Nanobody recognition of a DUF302 protein

The target was a DUF302 domain-containing protein from a Dehalococcoidia bacterium. The site comprised an alanine-rich helix, an adjoining loop and the end of a helix near the C-terminus.

Target sequence: MSSSPVLQFRIDLPFAAAEEAVRAALAVEGFGILTEVNVAAVFKSRLGLDTPPQKLLGACNPDLAHASLEAEPSVGAFLPCGVALREGEAPGQTLVALQNPALLAGMFSTPGLETPSLDATTRLTRALSSIGSPV

Starting nanobody, numbered sequentially along the chain: QVQLQESGGGLVQAGGSLRLSCTYSGQTSSIVLMGWFRQAPGKERETVATILFVNGNTQYADAVKGRFTISRDNAKDTVYLEMNSLKPEDTAVYYCASIYKVSEDGYEYNWGQGTQVTVSS

Here is the predicted structure of the unmutated complex.
Amino acid sequence: MSSSPVLQFRIDLPFAAAEEAVRAALAVEGFGILTEVNVAAVFKSRLGLDTPPQKLLGACNPDLAHASLEAEPSVGAFLPCGVALREGEAPGQTLVALQNPALLAGMFSTPGLETPSLDATTRLTRALSSIGSPV
Amino acid sequence: QVQLQESGGGLVQAGGSLRLSCTYSGQTSSIVLMGWFRQAPGKERETVATILFVNGNTQYADAVKGRFTISRDNAKDTVYLEMNSLKPEDTAVYYCASIYKVSEDGYEYNWGQGTQVTVSS
Repeated sequence: MSSSPVLQFRIDLPFAAAEEAVRAALAVEGFGILTEVNVAAVFKSRLGLDTPPQKLLGACNPDLAHASLEAEPSVGAFLPCGVALREGEAPGQTLVALQNPALLAGMFSTPGLETPSLDATTRLTRALSSIGSPV
Repeated sequence: QVQLQESGGGLVQAGGSLRLSCTYSGQTSSIVLMGWFRQAPGKERETVATILFVNGNTQYADAVKGRFTISRDNAKDTVYLEMNSLKPEDTAVYYCASIYKVSEDGYEYNWGQGTQVTVSS
């Protein structure tokens, strides 16, 4: 049972290849990427800082998102599901942090939100476990 | 754009072995990942094993670690699942799947038709 707001995985691939694997694995589970922020590029352009690769993705499974928003419209503040990639400490390693939908659903206590949130958690965990290890 | 053909399923006694094959064709250079998935009656489809095409890294479901092996033969455009020490709980329809890149930001997946594996006690 996870009480963490995030689910974390290690992928033994360099950042660009890891991102490709993440996008592909999420697609198997019906999650497309709707939003993207290249954090390293933002820090370079806005602050003049050179930082390791880091990217924030917003993943959406439309059926699960529709069910969640019908049950609890305000859950939209937490959608699409956050997927944060960052360079790991070892060469050839990338770390991925996923939003924990089941935990978020528990915070709302809304009937009808639990099922799509558990389904999302299951699918996201299965996707990342197909390309990496939980940490 | 990627076509898959599974084979190798069947009936086997508990403790036995089977080897599943999945031959892929079409635009195979865009394949990112292939894997084996299974679905038992009344249950959701679950991941069994995956292989990344970029470096050959594999992942396995806990229930099959140490008993199943996924591998790839590039000369035959085939991914295999070697299943040893089979248990009745491994009874399911096994599906091969590929995920491949179709555009800079687009991915598609395809599933095979499935092959029945039945493990008798």

All structures, and all judgments of whether a replacement helped or hurt binding, were computed rather than measured.

1. Y109R replaced a CDR3 tyrosine that lay against target Ala27 and Val28. Grafting it onto the starting design improved the predicted grip, and the variant became the current lead. Arg109 still touched Val28 and also hydrogen-bonded to its backbone, a plausible source of the gain. Binder Tyr107 took over the Ala27 contact, while framework Arg45 lost a backbone hydrogen bond to target Arg126.

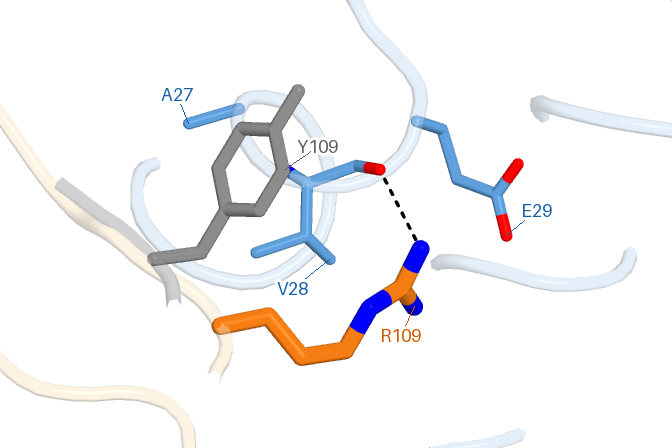
Y109R beside target Ala27, Val28 and Glu29, with the old side chain gray, the new one orange and target residues blue. The close-ups each come from a single predicted structure, whose polar contacts are dashed; the discussion ignores those that don't recur across predictions.

2. L33Y enlarged a CDR1 leucine that only grazed target Ile131. The variant showed a large gain in predicted affinity and became the current lead. Tyr33 reached target Ala25, Ser130 and Ile131, and binder Val32 gained contact with target Ala21. The ring probably filled a space between the two helices that leucine could not span.

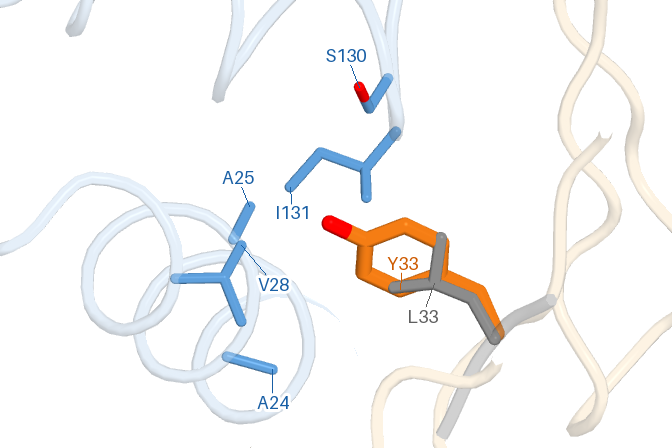
L33Y among target Ala24, Ala25, Val28, Ser130 and Ile131.

3. N55H/I99V changed CDR2 Asn55, which hydrogen-bonded to the backbone of target Asp12 and touched Leu13, and CDR3 Ile99, which rested on target Ala24 and Val28. The modelled complex was about as tight as before, so the current lead stood. His55 lost the hydrogen bond but met target Leu13 and Pro14, while Val99 kept both partners. The effects may have been small or may have cancelled.

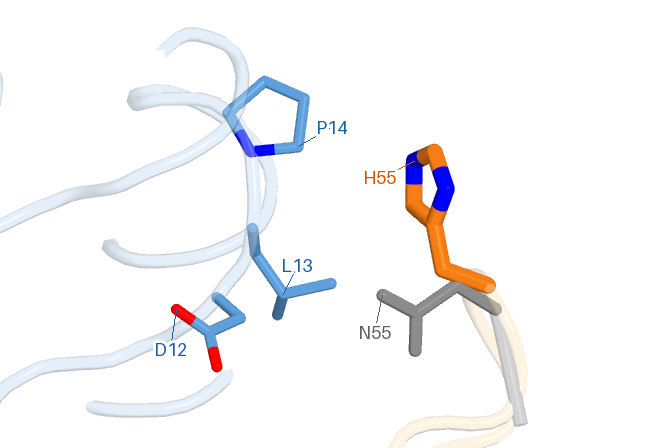
N55H near target Asp12, Leu13 and Pro14.

4. I99L moved the branch point of the binder side chain facing target Ala24 and Val28. Our model estimated that it greatly diminished binding, and it was dropped. Leu99 touched the same residues, but binder Tyr33 lost target Ala25, and binder Arg109 lost its hydrogen bond to Val28. Branching next to the backbone, shared by isoleucine and valine, may have fitted here without displacing neighbors.

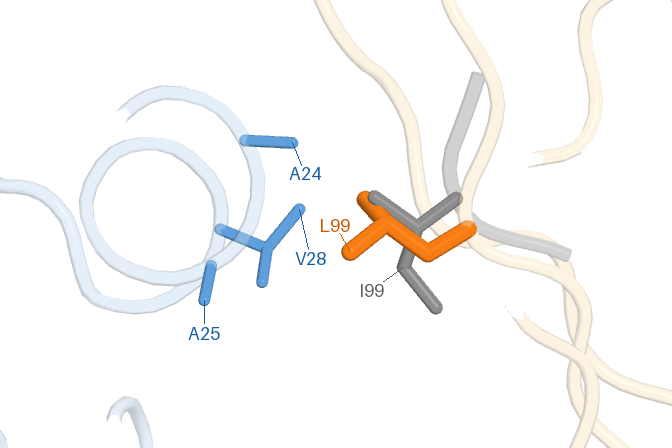
I99L against target Ala24, Ala25 and Val28.

5. Y33V put valine in place of the CDR1 ring touching target Ala25, Ser130 and Ile131. After this replacement, predicted affinity was far lower, and the current lead was retained. No reliable binding arrangement emerged. Valine, though hydrophobic, was presumably too short to bridge the helices.

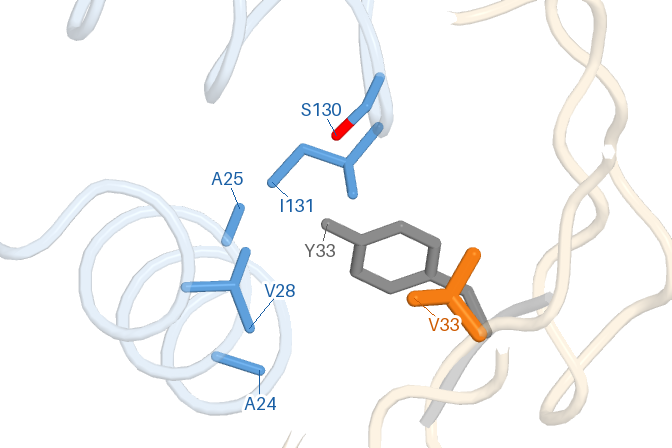
Y33V with target Ala24, Ala25, Val28, Ser130 and Ile131.

6. K101R exchanged the CDR3 lysine that formed a salt bridge with target Glu20. Introducing it into the current lead left the predicted grip essentially unchanged, and it was not adopted. Arg101 preserved the bridge, although binder Tyr107 lost its hydrogen bond to Glu20. Either positive side chain appeared adequate.

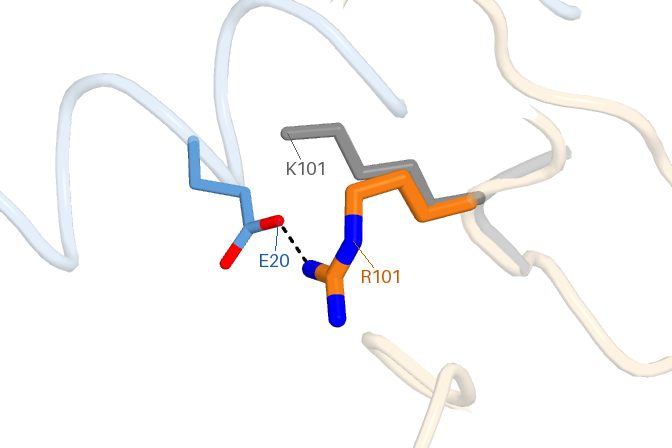
K101R beside target Glu20.

7. E104D shortened an acidic CDR3 residue that had no lasting contact with the target. The variant showed no appreciable change in computed affinity and was set aside. Asp104 likewise found no partner, as might be expected outside the interface, though binder Lys101 gained packing against target Glu20.

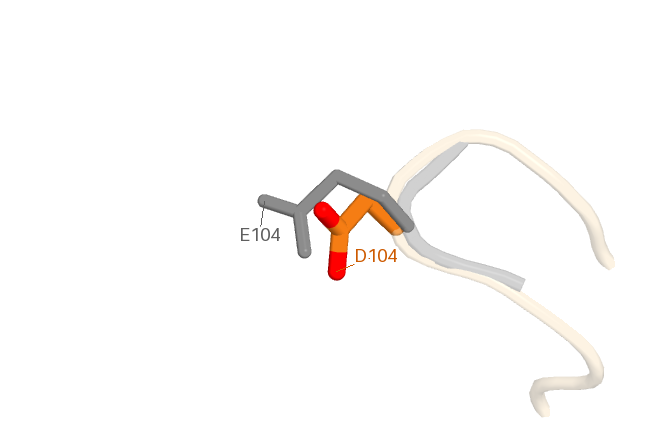
E104D, with no target residue near enough to be drawn.

8. R109W replaced the CDR3 arginine that touched target Val28 and bonded to its backbone. The resulting complex was predicted to be far looser, and arginine stayed. Trp109 met Val28 without the hydrogen bond. Binder Tyr33 and Lys101 gained packing on target Ala24 and Glu20, respectively, but binder Val32 lost target Ala21, and binder Asn55 lost target Asp12 and Leu13. These scattered changes suggested that the bulky indole shifted the whole nanobody.

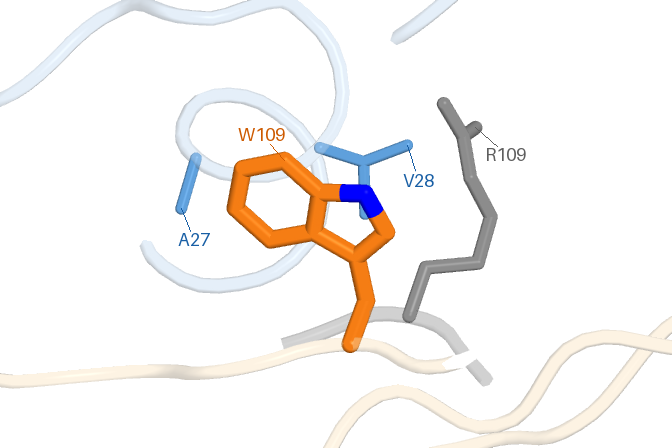
R109W next to target Ala27 and Val28.

9. K101R/G106K altered the CDR3 partner of target Glu20 and a nearby glycine with no persistent target contact. Our model estimated that binding hardly changed, so neither replacement was kept. Arg101 held the salt bridge and Lys106 remained unengaged. Binder Asp105 gained a bridge to target Arg23, while binder Tyr107 lost its hydrogen bond to Glu20. The added ion pair may have offered little beyond the cost of shedding water.

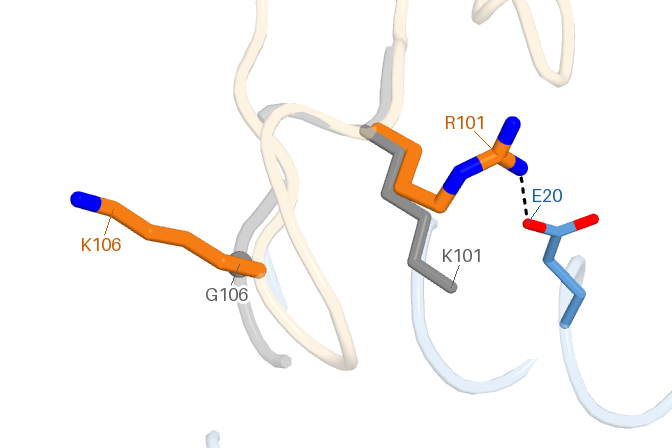
K101R/G106K with target Glu20.

10. Y107T/R109D changed two CDR3 residues: Tyr107, which hydrogen-bonded to target Glu20 and lay across Glu20, Arg23, Ala24 and Ala27, and Arg109, which held target Val28. After the pair, predicted affinity was much lower, and the variant was discarded. The binder could not be placed reliably. Losing the ring, losing arginine's hydrogen-bond donors or reversing the charge could each have contributed.

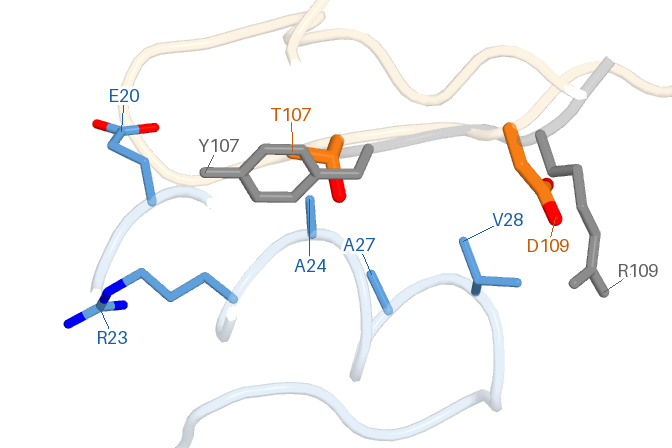
Y107T/R109D along target Glu20, Arg23, Ala24, Ala27 and Val28.

11. L52I/K101N altered CDR2 Leu52, which nestled against target Leu13 and Ile131, and the CDR3 lysine paired with target Glu20. Grafting both onto the current lead greatly loosened its predicted grip, and neither was retained. Ile52 kept both contacts, but Asn101 disengaged and binder Tyr107 lost its hydrogen bond to Glu20. That bond had been dispensable with K101R, so the missing salt bridge seemed the likelier cause, though Ile52 could not be excluded.

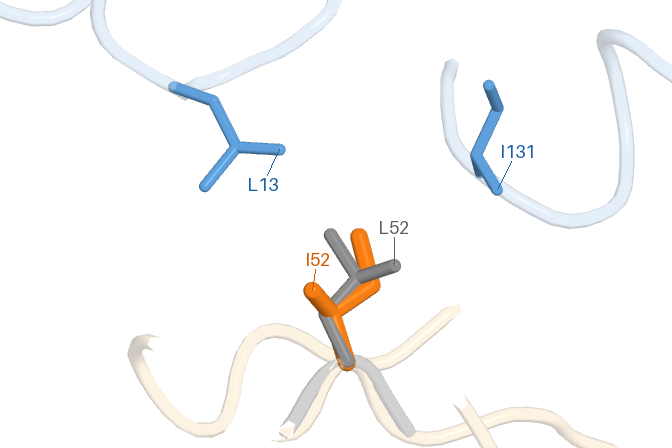
L52I beside target Leu13 and Ile131.

12. Y107R put arginine in place of the CDR3 ring covering target Glu20, Arg23, Ala24 and Ala27. The variant suffered a large loss in predicted affinity and was rejected. No dependable complex was obtained. Although arginine could in principle pair with Glu20, a flexible charged chain probably suited the alanines and nearby Arg23 poorly.

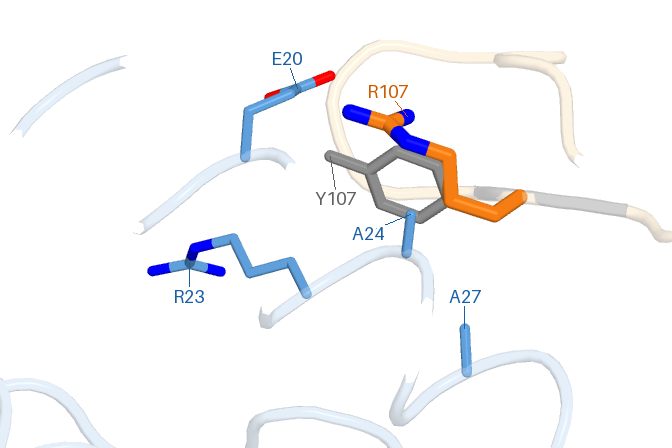
Y107R laid onto the earlier design's pose, with target Glu20, Arg23, Ala24 and Ala27.

13. V54A/N55R changed adjacent CDR2 residues that both touched target Leu13, with Asn55 also bonded to the backbone of target Asp12. The complex was predicted to be tighter, and this variant became the current lead. Ala54 only brushed target Leu13 and Ala17, while Arg55 lay along Leu13 and Pro14. Binder Asn57 gained packing on Asp12, and binder Gln59 traded a hydrogen bond to target Ser133 for one to the Ser130 backbone. CDR2 may have settled more snugly, but neither replacement could be credited alone.

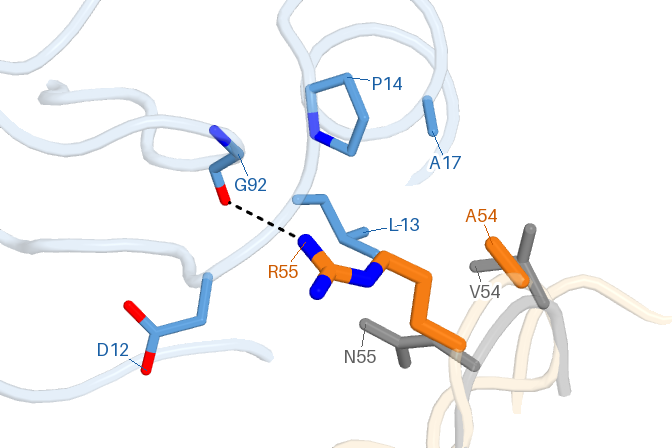
V54A/N55R near target Asp12, Leu13, Pro14, Ala17 and Gly92.

14. I99L, now made in the new lead, again changed the CDR3 isoleucine on target Ala24 and Val28. Our model estimated sharply diminished binding, and isoleucine remained. Leu99 kept both partners, so the contacts did not explain the loss, although its recurrence pointed to side-chain shape.

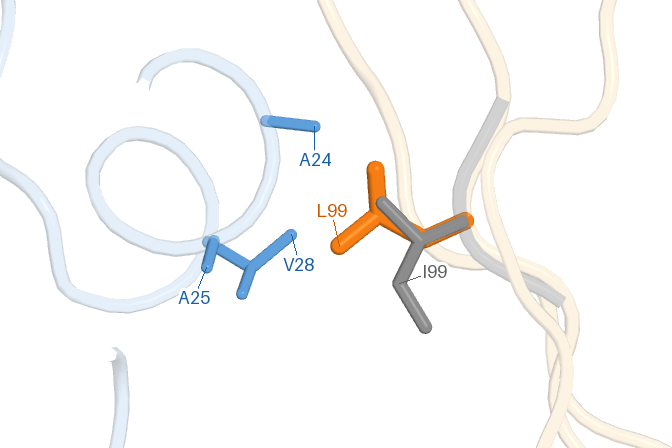
I99L facing target Ala24, Ala25 and Val28.

15. Y107N/E108A replaced the CDR3 tyrosine spanning target Glu20 to Ala27 and a glutamate that just skimmed target Val28. Afterward, computed affinity was far lower, and the current lead stood. The model found no convincing placement. Asparagine probably could not cover the helix as the ring had, although the effect of Ala108 was not separated.

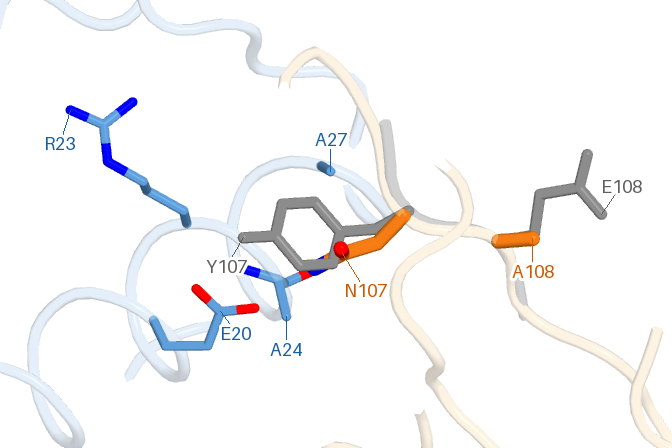
Y107N/E108A laid onto the earlier design's pose, beside target Glu20, Arg23, Ala24 and Ala27.

16. Y107L offered an aliphatic side chain where binder Tyr107 met target Glu20, Arg23, Ala24 and Ala27. Grafting it onto the current lead severely weakened the predicted grip, and it was dropped. The binding geometry was left uncertain. Hydrophobicity alone seemed insufficient without tyrosine's flat face and reach.

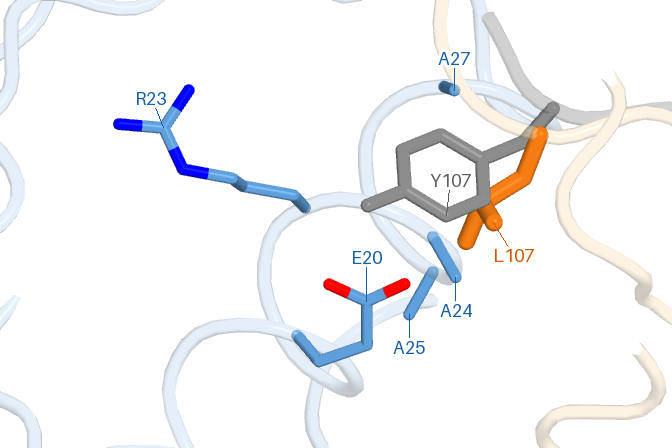
Y107L laid onto the earlier design's pose, near target Glu20, Arg23, Ala24, Ala25 and Ala27.

17. Y107K substituted lysine for the same tyrosine, whose contacts included the hydrogen bond to target Glu20. The variant showed a large loss in modelled affinity and was not kept. It yielded no trustworthy complex. As with arginine, a positive charge apparently could not compensate for the ring's packing.

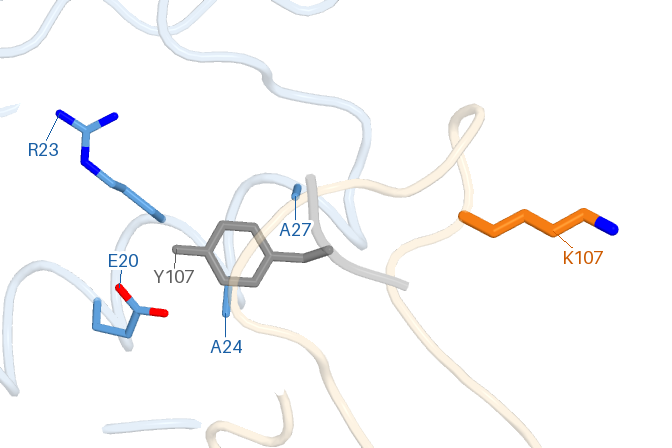
Y107K laid onto the earlier design's pose, with target Glu20, Arg23, Ala24 and Ala27.

18. Y33G/N57H removed the CDR1 ring on target Ala25, Ser130 and Ile131 and changed CDR2 Asn57, which touched target Asp12 and bonded to its backbone. The complex was predicted to be far looser, leaving the current lead in place. No well-defined arrangement emerged. Given Y33V, losing the ring probably sufficed, though His57 may have contributed.

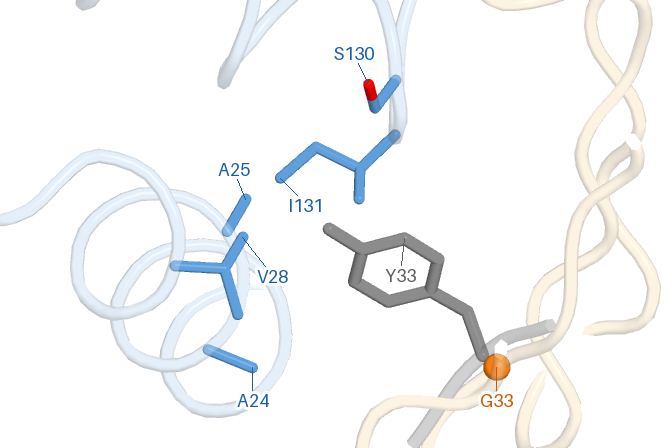
Y33G laid onto the earlier design's pose, among target Ala24, Ala25, Val28, Ser130 and Ile131.

The best design overall was variant 13, which carried L33Y/V54A/N55R/Y109R. It was predicted to bind far better than the starting nanobody, and its interface was modelled with confidence.

Final sequence: QVQLQESGGGLVQAGGSLRLSCTYSGQTSSIVYMGWFRQAPGKERETVATILFARGNTQYADAVKGRFTISRDNAKDTVYLEMNSLKPEDTAVYYCASIYKVSEDGYERNWGQGTQVTVSS

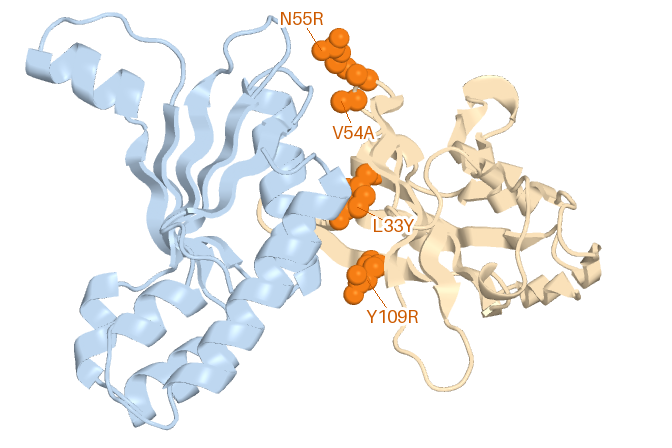
The final complex, with the target pale blue, the binder pale orange and side chains that differ from the start as orange spheres.

The predictions favored a binder that covered the target's small helical side chains with tyrosine rings: Tyr33 bridging target Ala25, Ser130 and Ile131, and Tyr107 lying across target Glu20, Arg23, Ala24 and Ala27. They also favored a β-branched residue at binder position 99, against target Ala24 and Val28, and apparently a positive charge at 101, opposite Glu20. At 109, arginine was preferred to tyrosine or tryptophan, although the final model retained only its packing on Val28. In CDR2, Ala54 and Arg55 were favored as a pair beside the target loop, while binder Thr50, Asn57 and Gln59 supplied hydrogen bonds to the target backbone.

The changes to avoid, by these predictions, were non-aromatic residues at 33 or 107, leucine at 99, tryptophan at 109 and probably loss of the charge at 101. Replacements at the non-contacting positions 104 and 106 brought no evident benefit.